The target was a peptidase C14 caspase domain-containing protein, possibly one domain of a longer chain. The binder was a nanobody, a single antibody domain that meets its target mainly through three loops, CDR1, CDR2 and CDR3. Residues in both proteins are numbered sequentially along the chains shown here, not by an antibody scheme.

Target sequence: MKRSLHIGINDYPGTNSDLSGCVNDANDWLAALDARGFQTTLLVDGQATKSKMQETIATLIGETGRDDIGVITFSGHGTWVPDDNSDEPDGRDEALCPYDINEGHVLIDDELYELFCERKRGARIILISDSCHSGTVTRMADILPGTRTRSGLAQKIRFLAPEIFLKGDKERLVRARQVENMRAHAKIRAAAVLMAGCKDNEYSYDANFNGRPNGAFTFVALKALEQLPVNATYKEWLQKIRQSLPHVQYPQTPQLSGSYEQRCKWLVFSE
Starting nanobody sequence: QVQLQESGGGLVQPGGSLRLSCAASGTGELSLYMGWYRQAPGKERELVASIIGDGLPDYAESVEGRFTISRDNVKNTLYLQMNSLKPEDTAMYYCRDETLESWGQGTQVTVSS

Computed backbone of the complex, before any changes:
């Protein structure tokens, strides 16, 4: 069985932090996977609440059996929260921003990892994420120094500052300010393969190509996918993506995580 | 704003070759996503080839195998190598910055006996 879930969020009510390319990303991934025989599910904007994301991810994982493949794509804001579960010096936990982030609903790495840990033995679960987690607790200007090109193109990044959704929780906001300069210790993890749009210390860009918004990573990754041979590995897909990213306009370096076999032997989107 | 200037067009016999160039002026650099378009008289402008970075070219079916898009990041120049030219390739050829949606002024290619 081949199943996929595509999540894309442009609209973040109450945050003044809307994006442009994420719904297009989700639809473009859906079209690519549908053309490869996947049974697809789509969650966009108001459909992509925290509870719905958790439910739909759990359903995909539960339905993905031995020798099956499940693919999850996320395009939207990343963020982080202070780590609440340590007796040690506090760190940051990476998180995905659901549609209802302004109500304090955050999907943290531990919650996502617990969902992935329910996968059946022998099931292939692939996560593709076009978001970033490297910003500070306080909202920066809409244009970051790294997003200005020599042509003057203004670009948004796919990061939501924790202050925006923690302002109603003074204890957590204080903790966030205490740890914002620490390196992230907990990252978004998948139980198998993760393909991410940038390094831990980079941004993912909400871009525009030929008048159509897309994430820069998603745009390049899908074009590279179209040009892969049918028996290409995930490593070969990453190598082709890296012929185009990083770029001076989009200084983001796509990443591939997984075991040697998962990266170098598994064929892209094959069970 | 980046200004794009095409060059290298001209008159050529069927089966001949031309190399088009597109240079960005000023302090600008070519964007990640660049393209070549053409417009024959009485027809709509059509995509001929595009390139993302250095390694992801894409071609219209009518030119695949005959045309090659490339870029030189040192010279900050986009190229279109056109081989085995046919009369139906006759058109005004335009360079486009697909990120900024800006066009060059065009260069005429005429394939005729």
């Amino acid at each position: 069985m081949k199943r996929s879930l595509h999540i894309g969020i442009n609209d973040y009510p109450g945050t003044n932090s809307d994006l442009s390319g994420c719904v297009n990303d989700a639809n473009d991934w859906l079209a690519a996977l549908d053309a490869r025989g996947f049974q697809t599910t789509l969650l966009v904007d108001g459909q992509a609440t925290k509870s719905k994301m958790q439910e739909t991810i759990a359903t995909l994982i539960g339905e993905t059996g031995r020798d099956d493949i499940g693919v999850i794509t996320f395009s939207g804001h990343g963020t982080w929260v202070p780590d609440d579960n340590s007796d040690e010096p506090d760190g940051r936990d990476e998180a995905l921003c659901p549609y209802d982030i302004n109500e304090g609903h955050v999907l943290i790495d531990d919650e996502l990892y617990e969902l992935f840990c329910e996968r059946k033995r022998g099931a292939r679960i692939i996560l593709i994420s076009d978001s970033c987690h490297s910003g500070t607790v306080t909202r920066m200007a809409d244009i970051l120094p790294g997003t200005r090109t020599r042509s003057g193109l203004a670009q948004k990044i796919r990061f939501l500052a924790p202050e925006i959704f923690l302002k109603g929780d003074k204890e957590r906001l204080v903790r966030a300010r205490q740890v914002e300069n620490m390196r992230a210790h907990a990252k978004i993890r998948a139980a198998a393969v993760l393909m991410a749009g940038c390094k831990d210390n980079e941004y993912s860009y909400d871009a525009n190509f030929n008048g159509r918004p897309n994430g820069a990573f998603t745009f390049v990754a899908l074009k590279a996918l179209e040009q892969l041979p049918v028996n290409a590995t995930y490593k070969e897909w990453l190598q082709k993506i890296r012929q185009s990213l990083p770029h001076v306009q989009y200084p983001q370096t796509p990443q591939l995580s997984g075991s040697y076999e998962q990266r170098c032997k598994w064929l892209v989107f094959s069970e | 704003q980046v200004q794009l200037q095409e060059s290298g067009g001209g008159l050529v016999q069927p089966g001949g070759s031309l190399r088009l160039s597109c240079a960005a002026s000023g302090t600008g650099e070519l964007s990640l996503y660049m393209g070549w378009y053409r417009q024959a008289p009485g027809k709509e402008r059509e995509l001929v080839a595009s390139i993302i970075g250095d390694g992801l070219p894409d071609y219209a079916e009518s030119v695949e195998g005959r045309f090659t898009i490339s870029r030189d990041n040192v010279k900050n120049t986009l190229y279109l190598q056109m081989n085995s030219l046919k009369p139906e390739d006759t058109a005004m050829y335009y360079c486009r910055d697909e990120t900024l949606e800006s066009w060059g002024q065009g260069t005429q290619v005429t394939v005729s006996s």

The structures were computer models, and every reported effect on binding came from a computed score of the interface, not from an experiment.

The modelled site on the target combined several surfaces. Helical residues F219, V220, K223, A224, Q227, K240, Q243 and S244 formed one side, offering greasy patches interrupted by positive charge. Strand residues N208 and F209 lay beside loop residues R150, L153, N210, G211, L245, H247, V248, Q249 and Y250. In the starting model, CDR1 of the binder met F209 and the H247 to Y250 loop, CDR2 lay on the helices, and CDR3 reached N210. Each mutant below was compared with the current lead, which at first was the starting nanobody.

## Mutant 1: positions 27 and 33

Carrying T to E at position 27 and Y to V at position 33, both in CDR1, the binder was predicted to attach to the target less firmly. The current lead was unchanged. Binder T27 had made a hydrogen bond through its backbone to target R150, and E27 kept no steady contact, despite a charge opposite to that of R150. Binder V33 still touched target F209 and F219, as Y33 had. Valine is smaller than tyrosine and lacks its aromatic ring, so weaker contact with the two phenylalanines may have contributed, but the two mutations were not separated.

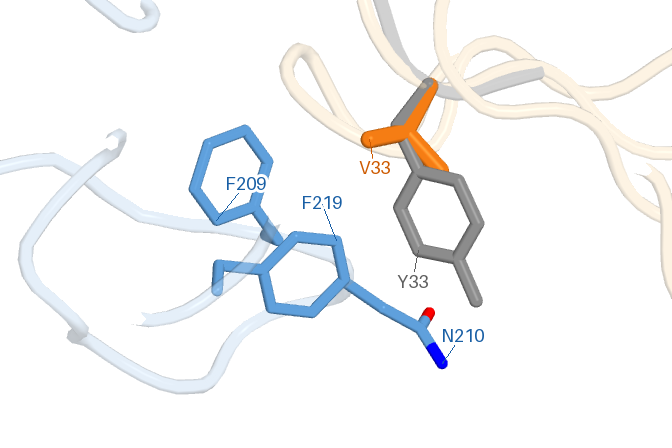
Close-up of Y to V at position 33 in the binder, with the old side chain in gray, the new one in orange, and target residues F209, N210 and F219 in blue. Only one of the repeated predictions is pictured each time, with dashes for its possible hydrogen bonds; a bond that most other predictions lack is treated as absent in the text.

## Mutant 2: positions 53 and 55

After G to F at position 53 and G to T at position 55, the binder was predicted to hold on to the target far more loosely than the current lead, which stayed in place. Both glycines sat in CDR2, where they only grazed target Q243 and S244. The model gave no reliable placement for the mutant, so its new contacts could not be read. Glycine has no side chain, and one plausible reason for the drop is that the added bulk did not fit close to the helix.

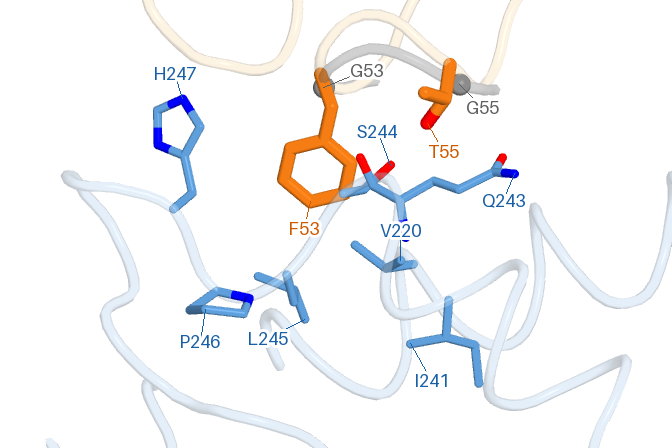
Close-up of G to F at position 53 and G to T at position 55, with the mutant laid onto the earlier design's pose near target residues Q243, S244 and H247.

## Mutant 3: positions 31 and 54

Mutant S to H at position 31 and D to V at position 54; the predicted target binding was enhanced, and this mutant became the current lead. In CDR1, binder S31 had hydrogen-bonded to target Q249, whereas H31 lay against the same residue with a larger side chain. In CDR2, D54 had only skimmed target Q243, and V54 made similarly slight contact with Q243 and S244. The contacts did not show which mutation mattered more. Broader contact with Q249 may have helped, but so may the loss of a negative charge at position 54.

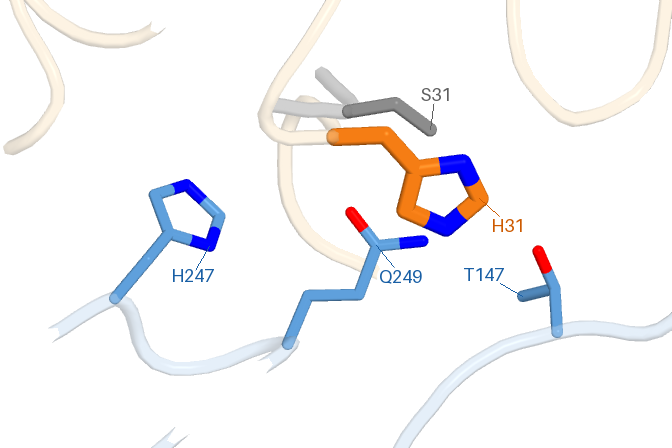
Close-up of S to H at position 31 in the binder, with target residues T147, H247 and Q249.

## Mutant 4: positions 96 and 98

The predicted grip of the mutant with R to H at position 96 and E to Q at position 98 neither tightened nor loosened appreciably, and the current lead was kept. Both positions were in CDR3, facing target N210. Binder R96 had hydrogen-bonded to N210, while H96 made only marginal contact with it. Q98 retained the backbone-to-backbone hydrogen bond that E98 had made to N210, and its side chain also rested against that residue. This added contact may have offset what was lost at position 96.

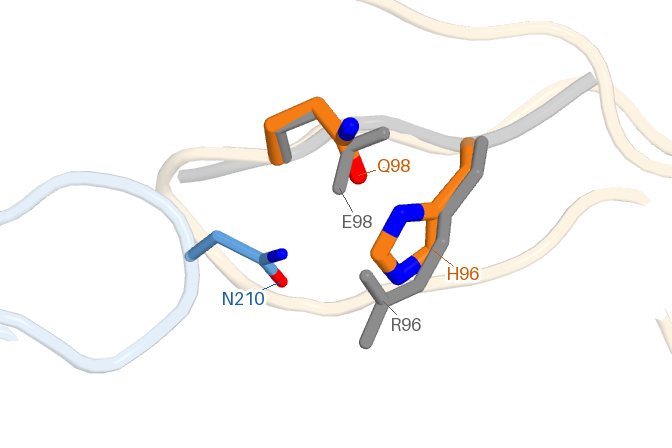
Close-up of R to H at position 96 and E to Q at position 98 in the binder, with target residue N210.

## Mutant 5: positions 30 and 56

Carrying L to T at position 30 and L to Q at position 56, the binder was expected to attach to the target far less firmly, so the current lead stood. In CDR1, position 30 had little contact before or after: L30 brushed target H247, and T30 brushed H247 and Q249. In CDR2, binder L56 lay against target K223, A224 and K240. Q56 touched the same three and added a side-chain hydrogen bond to the backbone of K240. That gain did not rescue the mutant, possibly because polar glutamine suited this partly greasy surface less well than leucine.

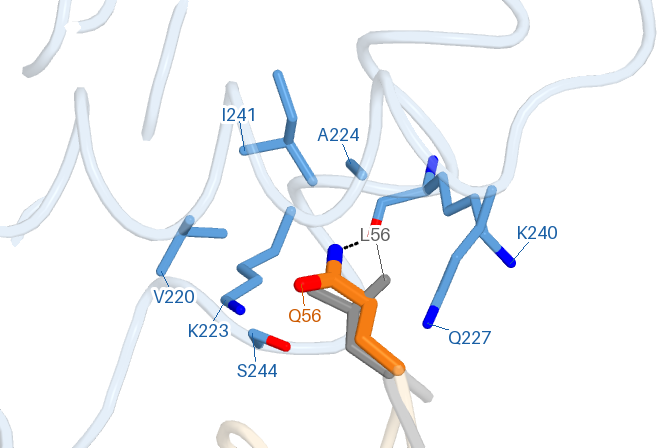
Close-up of L to Q at position 56 in the binder, with target residues K223, A224, Q227 and K240 among those drawn.

## Mutant 6: positions 99 and 101

After T to V at position 99 and E to L at position 101, the binder was predicted to hold on to the target more tightly than the current lead, and it took over that role. Both residues were in CDR3. Binder T99 had been at the fringe of target N208, F209, Q249 and Y250, whereas V99 settled against F209. E101 had touched N210 and hydrogen-bonded through its side chain to the backbone of G211; L101 kept the contact with N210 but lost that bond. Greasy valine against aromatic F209 probably helped, although the pair was not separated.

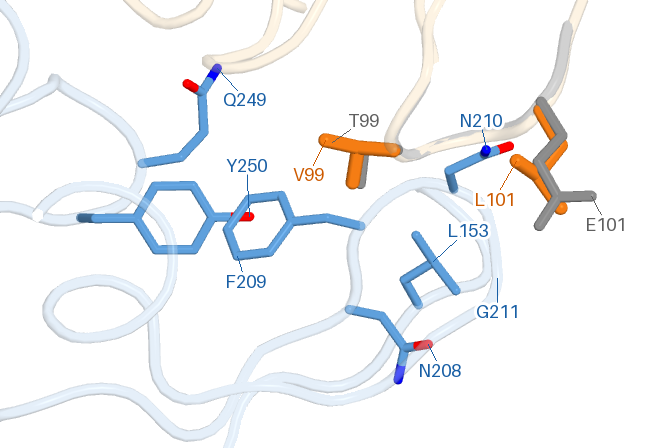
Close-up of T to V at position 99 and E to L at position 101 in the binder, with target residues F209, N210 and G211 among those drawn.

## Mutant 7: positions 31 and 99

Mutant H to S at position 31 and V to I at position 99; the predicted target binding was preserved, and the current lead was retained. Binder S31 restored the hydrogen bond to target Q249 in place of the contact made by H31. In CDR3, I99 reached target L153 and Y250 as well as F209, which V99 had already touched. Elsewhere, binder L32 lost its contact with F209. Gains around position 99 may therefore have been balanced by that loss.

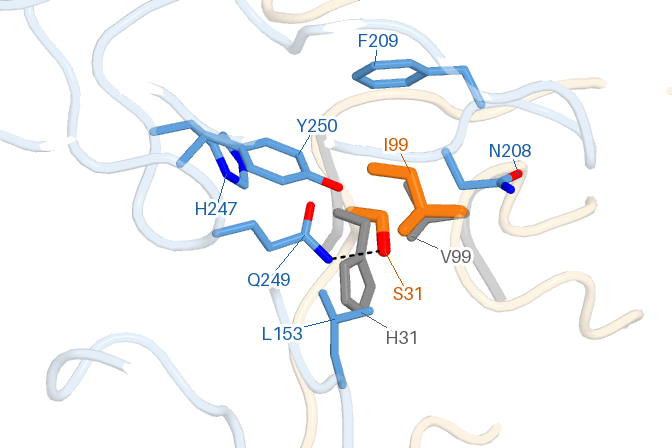
Close-up of H to S at position 31 and V to I at position 99 in the binder, with target residues L153, F209, Q249 and Y250 among those drawn.

## Mutant 8: positions 52 and 57

The predicted grip of the mutant with I to S at position 52 and P to N at position 57 loosened greatly, leaving the current lead in place. Both mutations fell in CDR2. Binder I52 had rested on target F219 and K223 while its backbone hydrogen-bonded to S244, and the backbone of P57 had bonded to Q227. The mutant had no dependable modelled placement, so the fate of these contacts was unknown. Small, polar serine would be a poor substitute for isoleucine beside F219, which may be part of the reason.

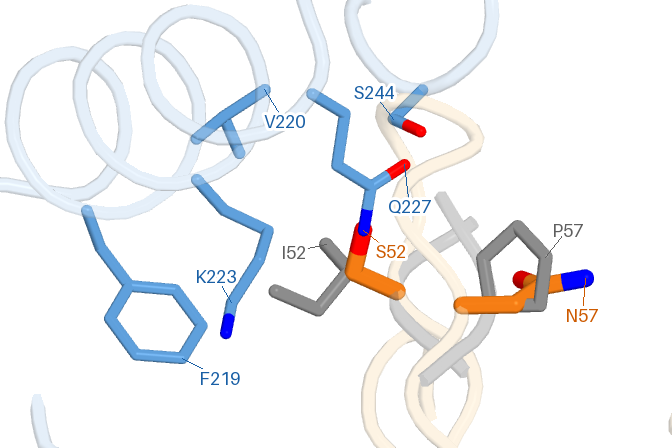
Close-up of I to S at position 52 and P to N at position 57, with the mutant laid onto the earlier design's pose near target residues F219, K223, Q227 and S244.

## Mutant 9: positions 32 and 52

Carrying L to I at position 32 and I to T at position 52, the binder was predicted to attach to the target far less firmly, and the current lead did not change. Binder L32, in CDR1, had nestled among target F209, S244, H247 and Y250, while I52 had covered F219 and K223. Neither new side chain could be placed with confidence. Threonine is more polar than isoleucine, which may have hurt at position 52. The contacts could not show whether the subtler change of shape at position 32 also mattered.

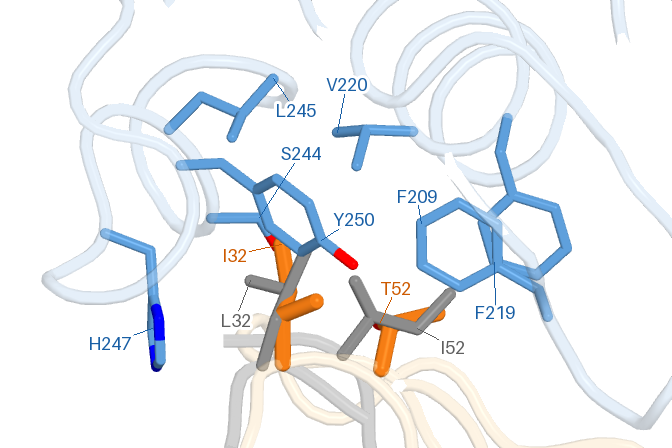
Close-up of L to I at position 32 and I to T at position 52 in the binder, with target residues F209, F219, S244, H247 and Y250 among those drawn.

## Mutant 10: positions 55 and 99

After G to Y at position 55 and V to T at position 99, the binder was expected to hold on to the target far more loosely than the current lead, which was kept. In CDR2, binder Y55 lay against target Q243, where G55 had made only glancing contact. In CDR3, T99 lost the firm contact V99 had made with F209. The backbone hydrogen bond from binder I52 to target S244 also disappeared. More contact at position 55 thus came with losses elsewhere, and the bulk of tyrosine may have disturbed CDR2.

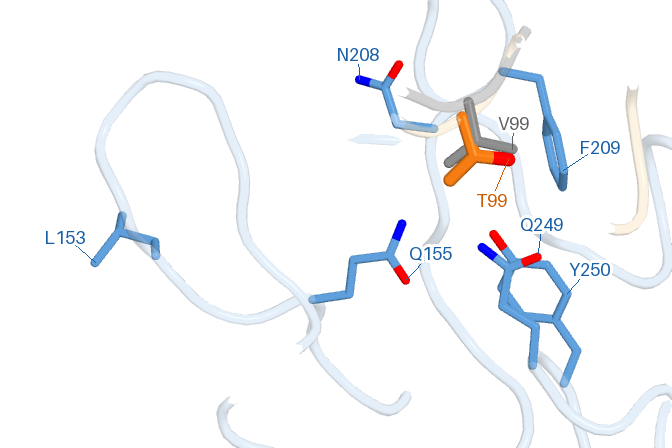
Close-up of V to T at position 99 in the binder, with target residues L153, F209, Q249 and Y250 among those drawn.

## Mutant 11: positions 32 and 56

Mutant L to N at position 32 and L to F at position 56; the predicted target binding was severely diminished, and the current lead remained. Binder L32 had filled the space beside target F209 and Y250, and L56 had covered K223, A224 and K240. No trustworthy placement emerged for the mutant. Polar asparagine was probably ill suited to the aromatic surroundings of position 32. Phenylalanine is greasy but larger than leucine, and its own effect could not be isolated.

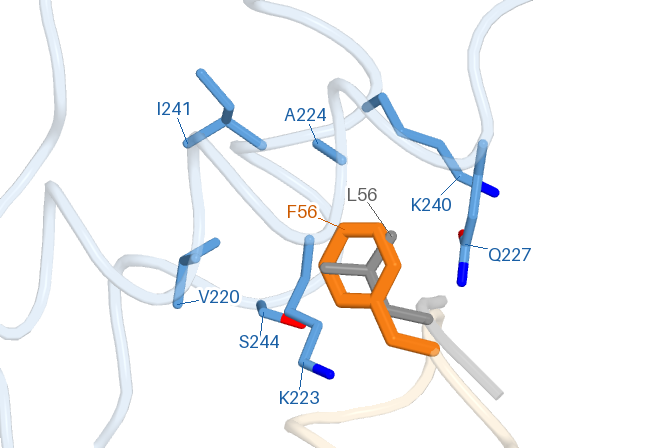
Close-up of L to F at position 56 in the binder, with target residues K223, A224, Q227 and K240 among those drawn.

## Mutant 12: positions 52 and 56

The predicted grip of the mutant with I to L at position 52 and L to S at position 56 loosened greatly, so the current lead was not replaced. Binder L52 kept the contacts with target F219 and K223, added V220, and preserved the backbone hydrogen bond to S244. S56, however, made only faint contact where L56 had rested on K223, A224 and K240. Binder D58 also came close to target E226, which carries the same negative charge. The smaller, polar side chain at position 56 was a likely contributor.

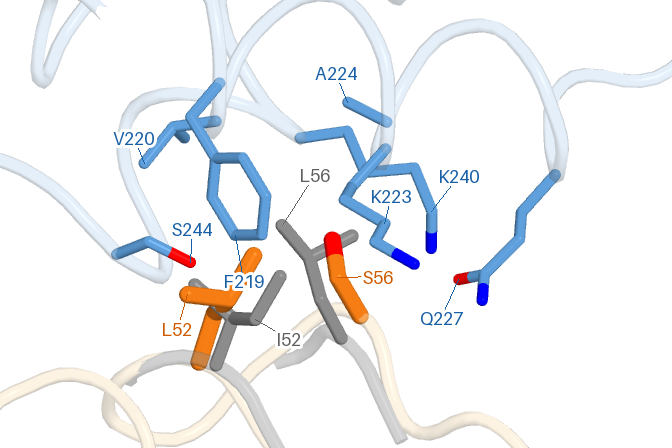
Close-up of I to L at position 52 and L to S at position 56 in the binder, with target residues F219, V220, K223, A224 and K240 among those drawn.

## Mutant 13: positions 53 and 99

Carrying G to H at position 53 and V to I at position 99, the binder was predicted to attach to the target less firmly, and the current lead held. Binder H53 gained contact with target S244 and H247, and I99 touched L153 as well as F209. I52 also gained contact with S244, while L32 lost its own. The contacts listed for the mutant did not explain the weaker prediction, since most of the changes were gains.

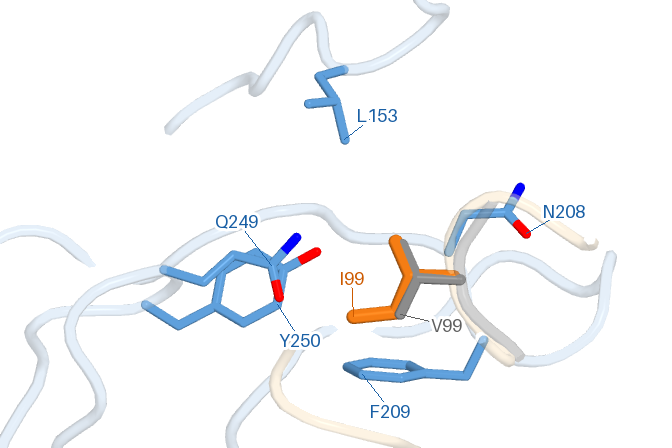
Close-up of V to I at position 99 in the binder, with target residues L153, F209 and Y250 among those drawn.

## Mutant 14: positions 99 and 101

After V to I at position 99 and L to E at position 101, the binder was predicted to hold on to the target more loosely than the current lead, which was retained. Binder I99 still lay against target F209. E101 kept its contact with N210 and regained the side-chain hydrogen bond to the backbone of G211. That bond did not bring a better prediction, perhaps because placing a charged side chain at the interface carried a cost that leucine avoided.

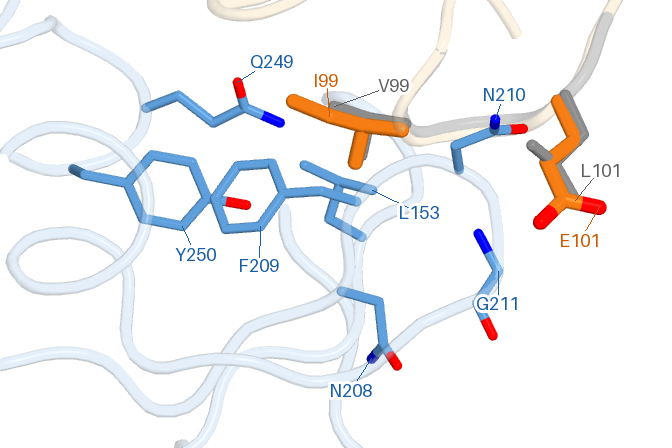
Close-up of V to I at position 99 and L to E at position 101 in the binder, with target residues F209, N210 and G211 among those drawn.

## Mutant 15: positions 29 and 31

Mutant E to Y at position 29 and H to S at position 31; the predicted target binding was enhanced, and this mutant became the current lead. Both mutations were in CDR1. Binder E29 had only skimmed target V248 and Q249, whereas Y29 lay against V248. S31 again hydrogen-bonded to Q249, and the backbone of L32 gained a hydrogen bond to H247. A large aromatic side chain probably suited greasy V248 better than a charged one, though the two mutations were not tested apart.

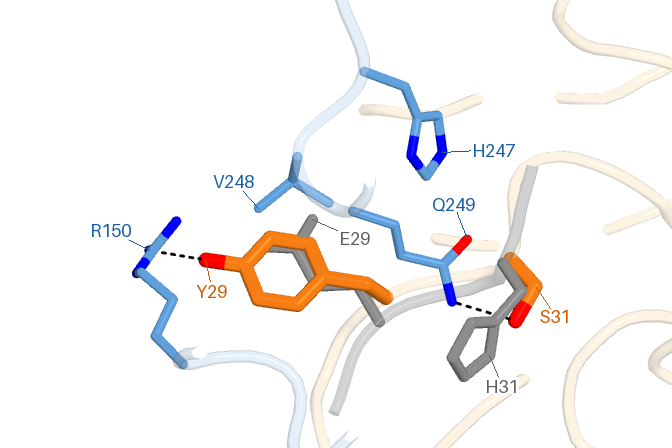
Close-up of E to Y at position 29 and H to S at position 31 in the binder, with target residues R150, H247, V248 and Q249.

## The overall best design

Mutant 15 was the best design of the run, with a predicted advantage over the starting nanobody that was large. It differed from the start by Y29, V54, V99 and L101; position 31 had returned to serine.

Best nanobody sequence: QVQLQESGGGLVQPGGSLRLSCAASGTGYLSLYMGWYRQAPGKERELVASIIGVGLPDYAESVEGRFTISRDNVKNTLYLQMNSLKPEDTAMYYCRDEVLLSWGQGTQVTVSS

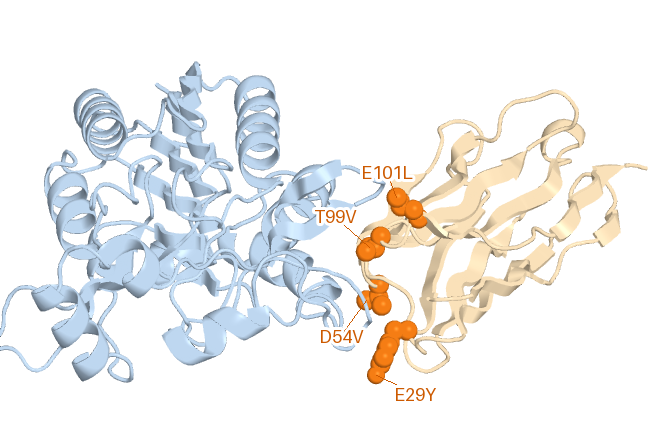
The whole final complex, with the target in pale blue, the binder in pale orange, and the side chains that differ from the start shown as orange spheres.

## What this target wants from a binder

The predictions favored a greasy core spanning CDR1 and CDR2. Binder L32 sat among target F209, S244, H247 and Y250, I52 covered F219 and K223, and L56 lay on K223, A224 and K240. Every mutant that changed any of these three was predicted to be far weaker, including those with conservative swaps. Each also carried a second mutation, so the cost of any single change remains uncertain. Keeping all three is the safer course.

At the edge of CDR1, the predictions favored an aromatic side chain at position 29, beside V248. Position 31 accepted serine or histidine, both of which engaged Q249. Tyrosine at position 33 is worth keeping against F209 and F219, although its replacement was tested only alongside a change at position 27.

In CDR3, valine at position 99 suited F209. Threonine appeared in weaker designs, and isoleucine brought no predicted gain in any combination tried. Leucine at position 101 was favored over glutamate, even though glutamate made an extra hydrogen bond. Positions 96 and 98, facing N210, tolerated their paired change.

The main things to avoid were side chains at glycines 53 and 55, since every mutant with one there was predicted to be weaker, and polar replacements in the greasy core. An added contact or hydrogen bond was not, by itself, a reliable sign of a better design.